A protein surface that mixes charged and greasy side chains poses a double problem: a binder must cover the hydrocarbon without cutting the charges off from water or a partner. The largely helical site on this guanylate kinase, from the PVC group of bacteria, is such a surface, with arginines, glutamates and glutamines among leucines and a tyrosine.

Target sequence: MTRRRRPVLLIISAPSGTGKTTLAKRLLAEFKRMRRCITCTTRPRRPGEINGRDYIFLDEAEFQRRAAQGYFLEHAKVHGHCYGTPRLRVEQALSDGCDLLLAIDVQGAAQIRKLISRAPGSILAEAFVDVFVAPPSMAALKARLEKRGQDDRATMHLRLRNAAREMACARCYRYLVVNERLAAALASLRAIILAEHCRREGG

Starting nanobody: EVQLVESGGGLVQPGGSLTLSCAASGFTFSSYIMAWYRQAPGKKRELVAYILSNGETDYMKSVKGRFTISRDNAKNSVYLQMNSLRAEDTAVYYCAAVPPKGFGYYWGQGTLVTVSS

Modelled complex:
């Protein structure tokens, strides 16, 4: 049987300070057929960012209009700005044979799980792989955040409280990867991606 | 009841052009995202192009620059202009309507496009 390699939509969720951005960068450098999923945001564009490449930058009214039209696979408000994943663009990229990496919060991942549970034969459902990346402990996370070191005490408490809530959601993910050592966490993510490319169609 | 009826398919030579139409009824057409999908024999159905209610469009990589999606909200119709057709464009083309909320798309029955000498 000649069939193409199964595309992967890799969903990564992690508490702030767990190294999600670094792991994502390393994976994208390693896997040539994997691209970062381009999402929409209402946050202002930073110098050097290009609309349509880094993000699709929308004002609040346009974001909400698209959300009401079912444009997003998932969307959430994060740190005062909205983020959303264009559903049809994800499907298009997967159909083109690309793997996608989507780093989103636990709320967004839950929205995608719910959608996929109602469409088990879809390209999204067959490509979907969700991974929660956890710190080795809350103490380790606190130490990491303190070392990076711009948060006052109230902000630190909020980040740690949010992280604890997020870690409670880890049970919903197919995979858990503990990022104690970057190289080991990356090796686990690599193994997951390679194994998922081998999954039999329909199974 | 939602209905999507495609037309305009047929046989065309490589390099030729064809316009597909989709007439829609049973929903508020102007508020929906409309899309064209296609399915070649032995392959999964794939997205070709879509158009938002505000007219913004996007295309799969292999058709960008060759295909144009458009809509006419007064006629409840969506179109796909296909230029510079290639053999790999041979497929059944489906019109789809993306509901603003909920799951699952509405689909037409499809129209066959064959690109052959």
């Amino acid at each position: 049987m000649t069939r193409r390699r199964r595309p992967v939509l890799l969903i990564i969720s992690a508490p702030s300070g767990t190294g999600k951005t670094t792991l994502a960068k390393r994976l994208l450098a390693e896997f040539k057929r994997m691209r970062r999923c381009i999402t929409c945001t209402t946050r202002p564009r930073r110098p050097g960012e290009i609309n349509g490449r880094d993000y699709i930058f929308l004002d609040e009214a346009e974001f909400q209009r698209r959300a009401a039209q079912g444009y997003f696979l998932e969307h959430a408000k994060v740190h005062g700005h909205c983020y959303g994943t264009p559903r049809l663009r994800v499907e298009q990229a997967l159909s083109d044979g690309c793997d996608l990496l989507l780093a989103i919060d636990v709320q967004g991942a839950a929205q995608i799980r719910k959608l996929i549970s109602r469409a088990p034969g879809s390209i999204l459902a067959e490509a979907f792989v969700d991974v929660f990346v956890a710190p080795p402990s809350m103490a380790a996370l606190k130490a990491r955040l303190e070392k990076r070191g711009q948060d006052d005490r109230a902000t630190m408490h909020l980040r740690l409280r949010n992280a604890a809530r997020e870690m409670a959601c880890a049970r919903c993910y197919r995979y858990l990867v503990v990022n104690e050592r970057l190289a080991a966490a990356l090796a686990s993510l690599r193994a997951i991606i390679l194994a998922e490319h081998c999954r039999r169609e329909g199974g | 009841e939602v209905q999507l009826v495609e037309s305009g398919g047929g046989l065309v030579q490589p390099g030729g052009s064809l316009t597909l139409s989709c007439a829609a009824s049973g929903f508020t057409f102007s508020s929906y995202i409309m899309a064209w999908y296609r399915q070649a024999p032995g392959k999964k159905r794939e997205l070709v192009a879509y158009i938002l209610s505000n007219g913004e469009t996007d295309y799969m990589k292999s058709v960008k620059g060759r295909f144009t999606i458009s809509r006419d909200n007064a006629k409840n119709s969506v179109y796909l202009q296909m230029n510079s057709l290639r053999a790999e464009d041979t497929a059944v083309y489906y019109c789809a309507a993306v509901p603003p909320k909920g799951f699952g798309y509405y689909w037409g029955q499809g129209t066959l496009v064959t690109v052959s000498s």

Numbering runs sequentially along each chain, with no antibody scheme. All structures and shifts in binding are computed, and none has been checked by experiment.

## Step 1: CDR1 and CDR2

It would seem that I33P+S53N+N54S leaves predicted affinity far lower. In the starting design, I33 rests against target Q69 and Y71, S53 hydrogen-bonds to target R65 and Q69, and N54 also touches that arginine. The variant cannot be placed reliably. Proline may distort the backbone, but the three effects are inseparable.

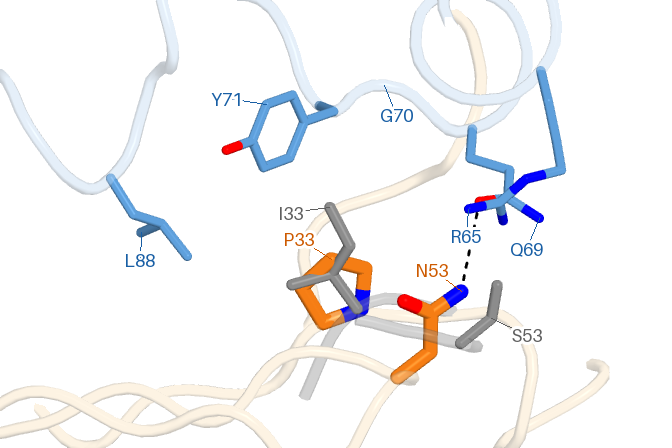
I33P+S53N near target R65, Q69 and Y71, with old side chains gray, new ones orange and target residues blue. Here and below, any dashes link polar atoms that lie close in one sampled model; the text follows the consensus of the predictions, so the two can differ.

## Step 2: Along CDR2

Once Y50F+L52K+Y59F is made, the modelled interaction is severely undermined. Originally, Y50 lies against target L88, L52 meets target Y71, and Y59 has a backbone hydrogen bond with target Q92. No dependable pose emerges; removing hydroxyls or putting charge into a hydrophobic contact could each be costly.

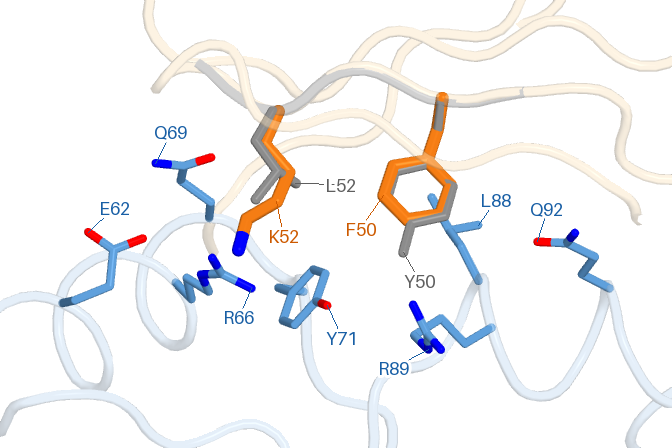
Y50F+L52K, overlaid on the earlier pose, near target R66, Y71 and L88.

## Step 3: CDR1 and CDR3

Relative to the best design so far, I33V+P100Y+Y105D is predicted to strongly disfavor complex formation. Binder I33 and P100 normally touch target Q69, while Y105 covers target R87 and L88 and hydrogen-bonds to R87 and E91. Aspartate probably cannot replace that ring and may repel the glutamate, though the new arrangement is uncertain.

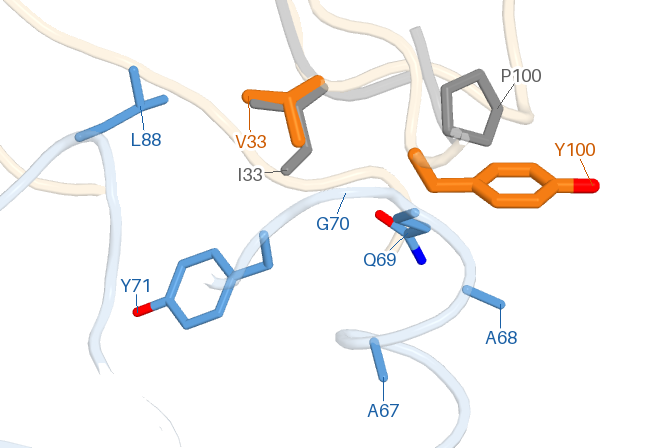
I33V+P100Y, overlaid on the earlier pose, near target A68, Q69 and Y71.

## Step 4: Positions 50, 98 and 100

For Y50I+V98L+P100N, the affinity prediction points sharply down. Binder Y50 had leaned on target L88, which V98 only grazes, and P100 had met target Q69. Without a trustworthy structure for the variant, the cause remains open.

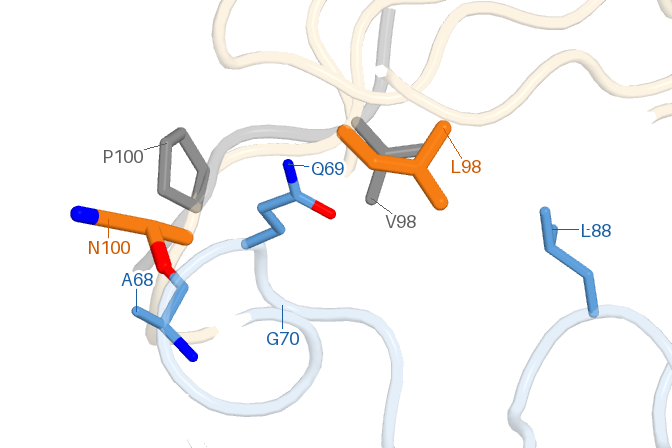
V98L+P100N beside target Q69, G70 and L88.

## Step 5: Two smaller side chains

Under I33V+Y50N, computed affinity moves steeply downward. Both changes shrink side chains that supply packing, I33 against target Q69 and Y71, and Y50 against target L88. Lost coverage is plausible, but no clear pose confirms it. The starting design still stands.

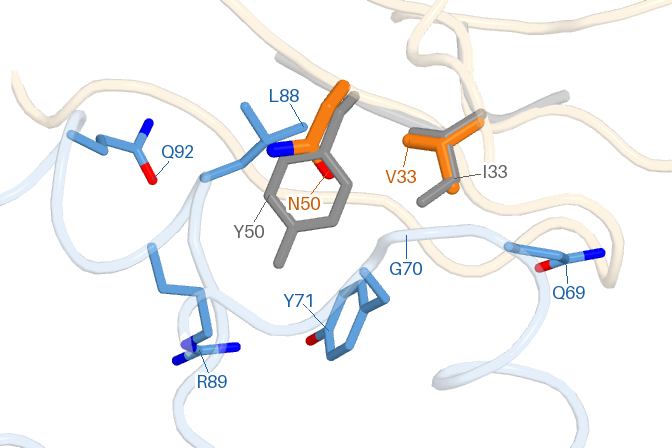
I33V+Y50N beside target Q69, Y71 and L88.

## Step 6: Neighbors in CDR3

F103L+G104S is worth a look, because it improves predicted binding. Where F103 touched target R118, L103 settles among target L115, A119, L124 and R87. A branched aliphatic side chain may fit this mostly nonpolar patch better than a flat ring. Binder position 104 has no consistent contact either way, but serine could restrain the loop. Elsewhere, V98 gains packing against target L88 as P100 loses it against target Q69. Both changes carry forward.

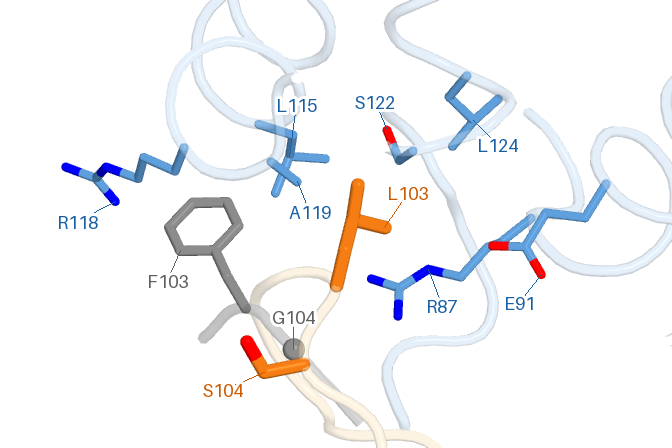
F103L+G104S with target R87, L115, R118, A119 and L124.

## Step 7: Positions 58 and 102

It would seem that D58R+G102A leaves modelled affinity lower. Binder D58 forms a salt bridge with target R89; R58 instead brings a positive charge alongside it, which probably outweighs its packing there and a new hydrogen bond to target Q92. Binder A102 keeps glycine's backbone bond to target R87. Packing also shifts back from binder V98 to P100.

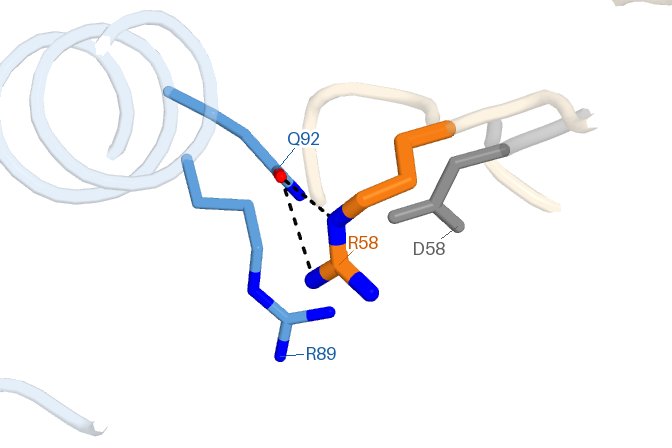
D58R beside target R89 and Q92.

## Step 8: An acid and a ring

Once Y50E+S53F is made, the predicted interaction is greatly weakened. An acid replaces the ring against target L88, and phenylalanine removes the hydroxyl from a serine that hydrogen-bonds to target Q69. Either could be a mismatch, although the variant's placement is unresolved.

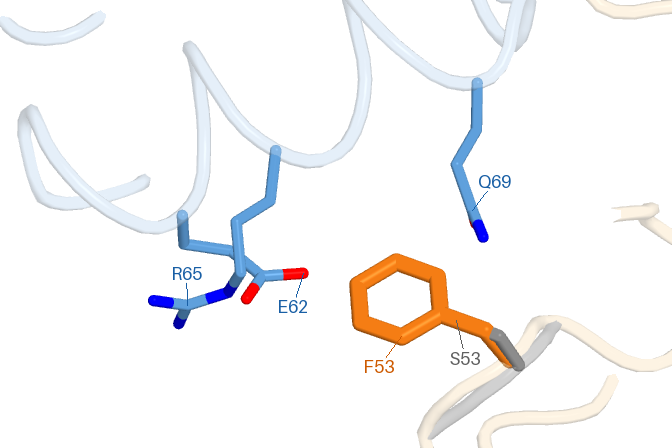
S53F near target E62, R65 and Q69.

## Step 9: Polar groups in CDR3

Relative to the best design so far, V98Q+P100E is computed to heavily disfavor the complex. Binder V98 sits against target L88, whereas P100 merely brushes the surface around target Q69. No credible pose results, but a polar amide plausibly makes a poor partner for leucine.

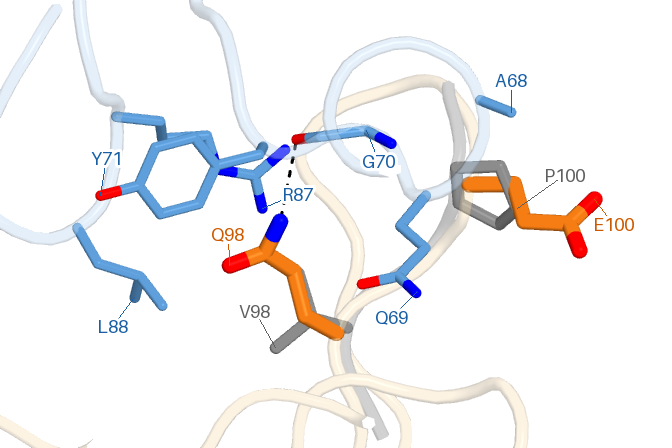
V98Q+P100E near target Q69, R87 and L88.

## Step 10: Two bases and an isomer

With S53K+G102R+L103I, predicted affinity falls. Binder K53 retains the backbone bond to target Q69 but trades serine's other hydrogen bond for packing. Binder R102 and I103 make backbone bonds with target R87, and I103 still occupies the nonpolar patch. Further backbone bonds appear elsewhere, so the contacts do not readily explain the loss; added positive charge near an arginine-rich surface may contribute.

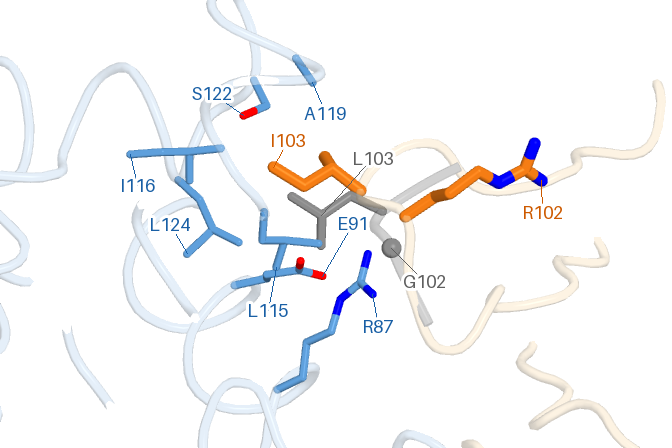
G102R+L103I with target R87, L115, I116 and L124.

## Step 11: Positions 54, 98 and 99

Under N54S+V98L+P99T, expected affinity moves upward. The longer L98 reaches target R87 as well as L88. Binder S54 has no steady partner, and T99 gives up proline's backbone bond to target R87. Among other adjustments, binder S31 gains a backbone bond to target Q69, and E56 no longer lies close to the like-charged target E62.

Broader packing at 98 is a reasonable but unisolated explanation. Notice that N54S and V98L appeared in steps 1 and 4: a losing combination does not condemn each member. All three changes are kept.

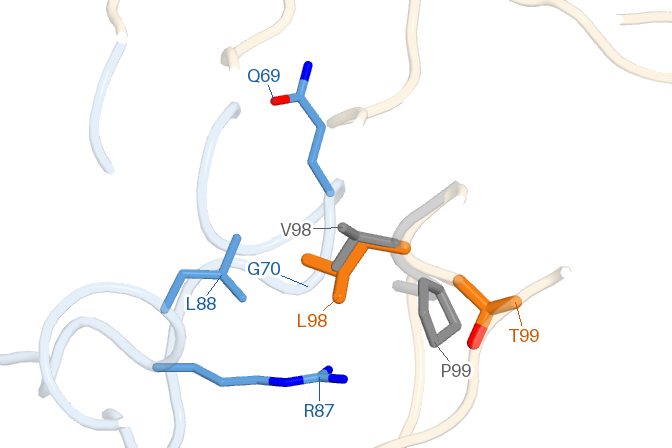
V98L+P99T beside target Q69, R87 and L88.

## Step 12: Positions 50 and 98

Y50L+L98D deserves attention, because it badly impairs predicted binding. Both original side chains press on target L88. The variant has no reliable pose, but burying aspartate there would presumably cost hydration, even with target R87 nearby.

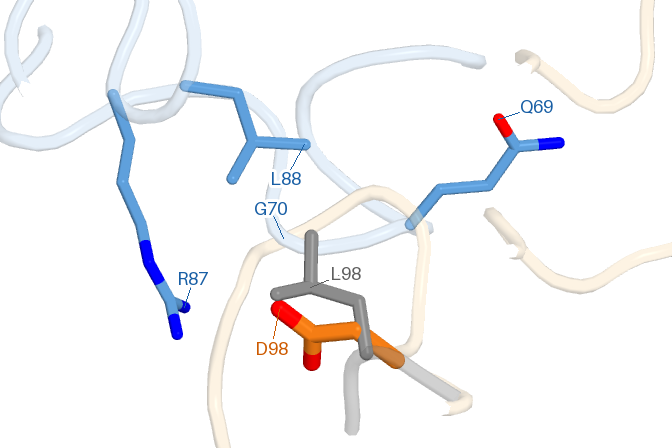
L98D, overlaid on the earlier pose, near target R87 and L88.

## Step 13: Two tyrosines

It would seem that Y50E+Y59T leaves computed affinity much lower. Binder E50 still touches target L88, and position 59 is peripheral before and after. The pose shifts, however, and binder S31 and Y37 lose their hydrogen bonds to target Q69 and E91. A carboxylate against leucine is probably a poor substitute for a ring, even when contact survives.

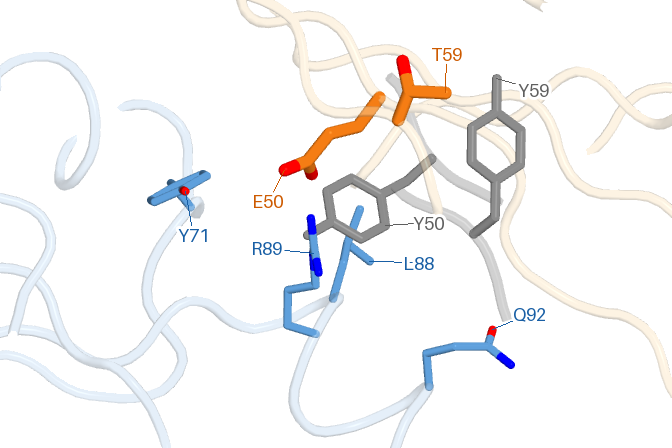
Y50E+Y59T with target Y71, L88, R89 and Q92.

## Step 14: Leucines to amides

Once L52N+L103N is made, the modelled interaction is deeply undermined. Binder L52 covers target Y71, and L103 nestles among target L115, I116, A119 and L124. Asparagine resembles leucine in shape but needs hydrogen-bond partners, which likely suits these contacts poorly. The resulting geometry is uncertain.

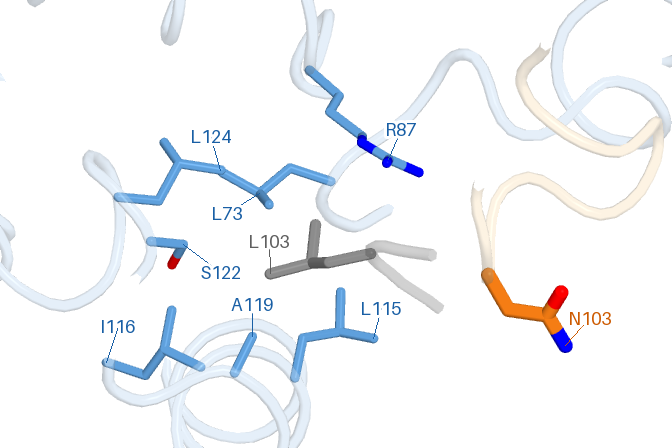
L103N, overlaid on the earlier pose, among target L115, I116, A119 and L124.

## Step 15: Positions 52 and 56

Relative to the best design so far, L52F+E56D is predicted to strongly favor complex formation. Binder F52 spans target R66 and Y71, where leucine met only the tyrosine; an aromatic face can lie well against either. The shorter D56 preserves the salt bridge to target R66, despite sitting near target E62.

Binder Y50 now touches and hydrogen-bonds to target Y71. A backbone bond to target Q69 passes from binder S31 to S53, and Y37 loses target E91. The two changes share the credit, and both are kept.

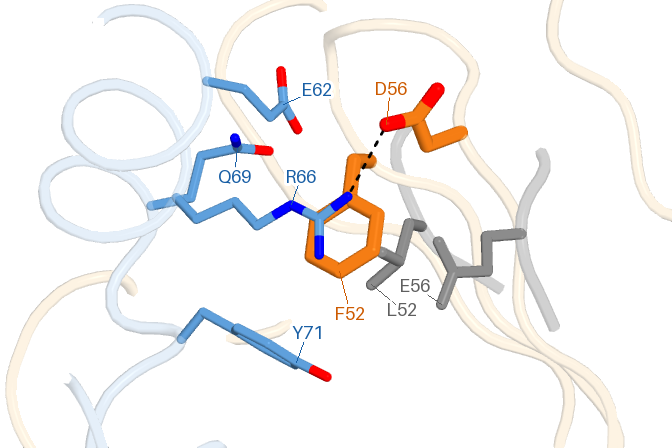
L52F+E56D with target E62, R66, Q69 and Y71.

## What this target asks of a binder

The best design overall carries L52F+N54S+E56D+V98L+P99T+F103L+G104S. Its interface is confidently modelled, and its predicted binding is far better than at the start.

Final sequence: EVQLVESGGGLVQPGGSLTLSCAASGFTFSSYIMAWYRQAPGKKRELVAYIFSSGDTDYMKSVKGRFTISRDNAKNSVYLQMNSLRAEDTAVYYCAALTPKGLSYYWGQGTLVTVSS

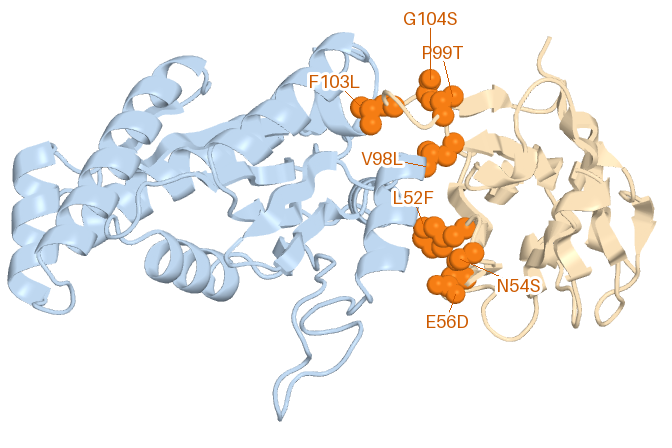
The final complex, with the target pale blue, the binder pale orange and side chains that differ from the start as orange spheres.

The predictions favor aromatic rings at binder 50 and 52, together covering target R66, Y71 and L88, with I33 alongside. They favor leucine at 98 against target R87 and L88, and at 103 in the patch around target L115 and L124. Binder Y105 adds packing and a hydrogen bond to target E91. Around these contacts, they favor acids at binder 56 and 58 facing target R66 and R89, and a small hydroxyl at 53 for target Q69.

They argue against polar or charged replacements at binder 50, 52, 98 and 103, and against positive charge beside the target's arginines. Every variant lacking Y50 has much weaker predicted binding. Because changes always came in groups, each single-position preference remains an inference.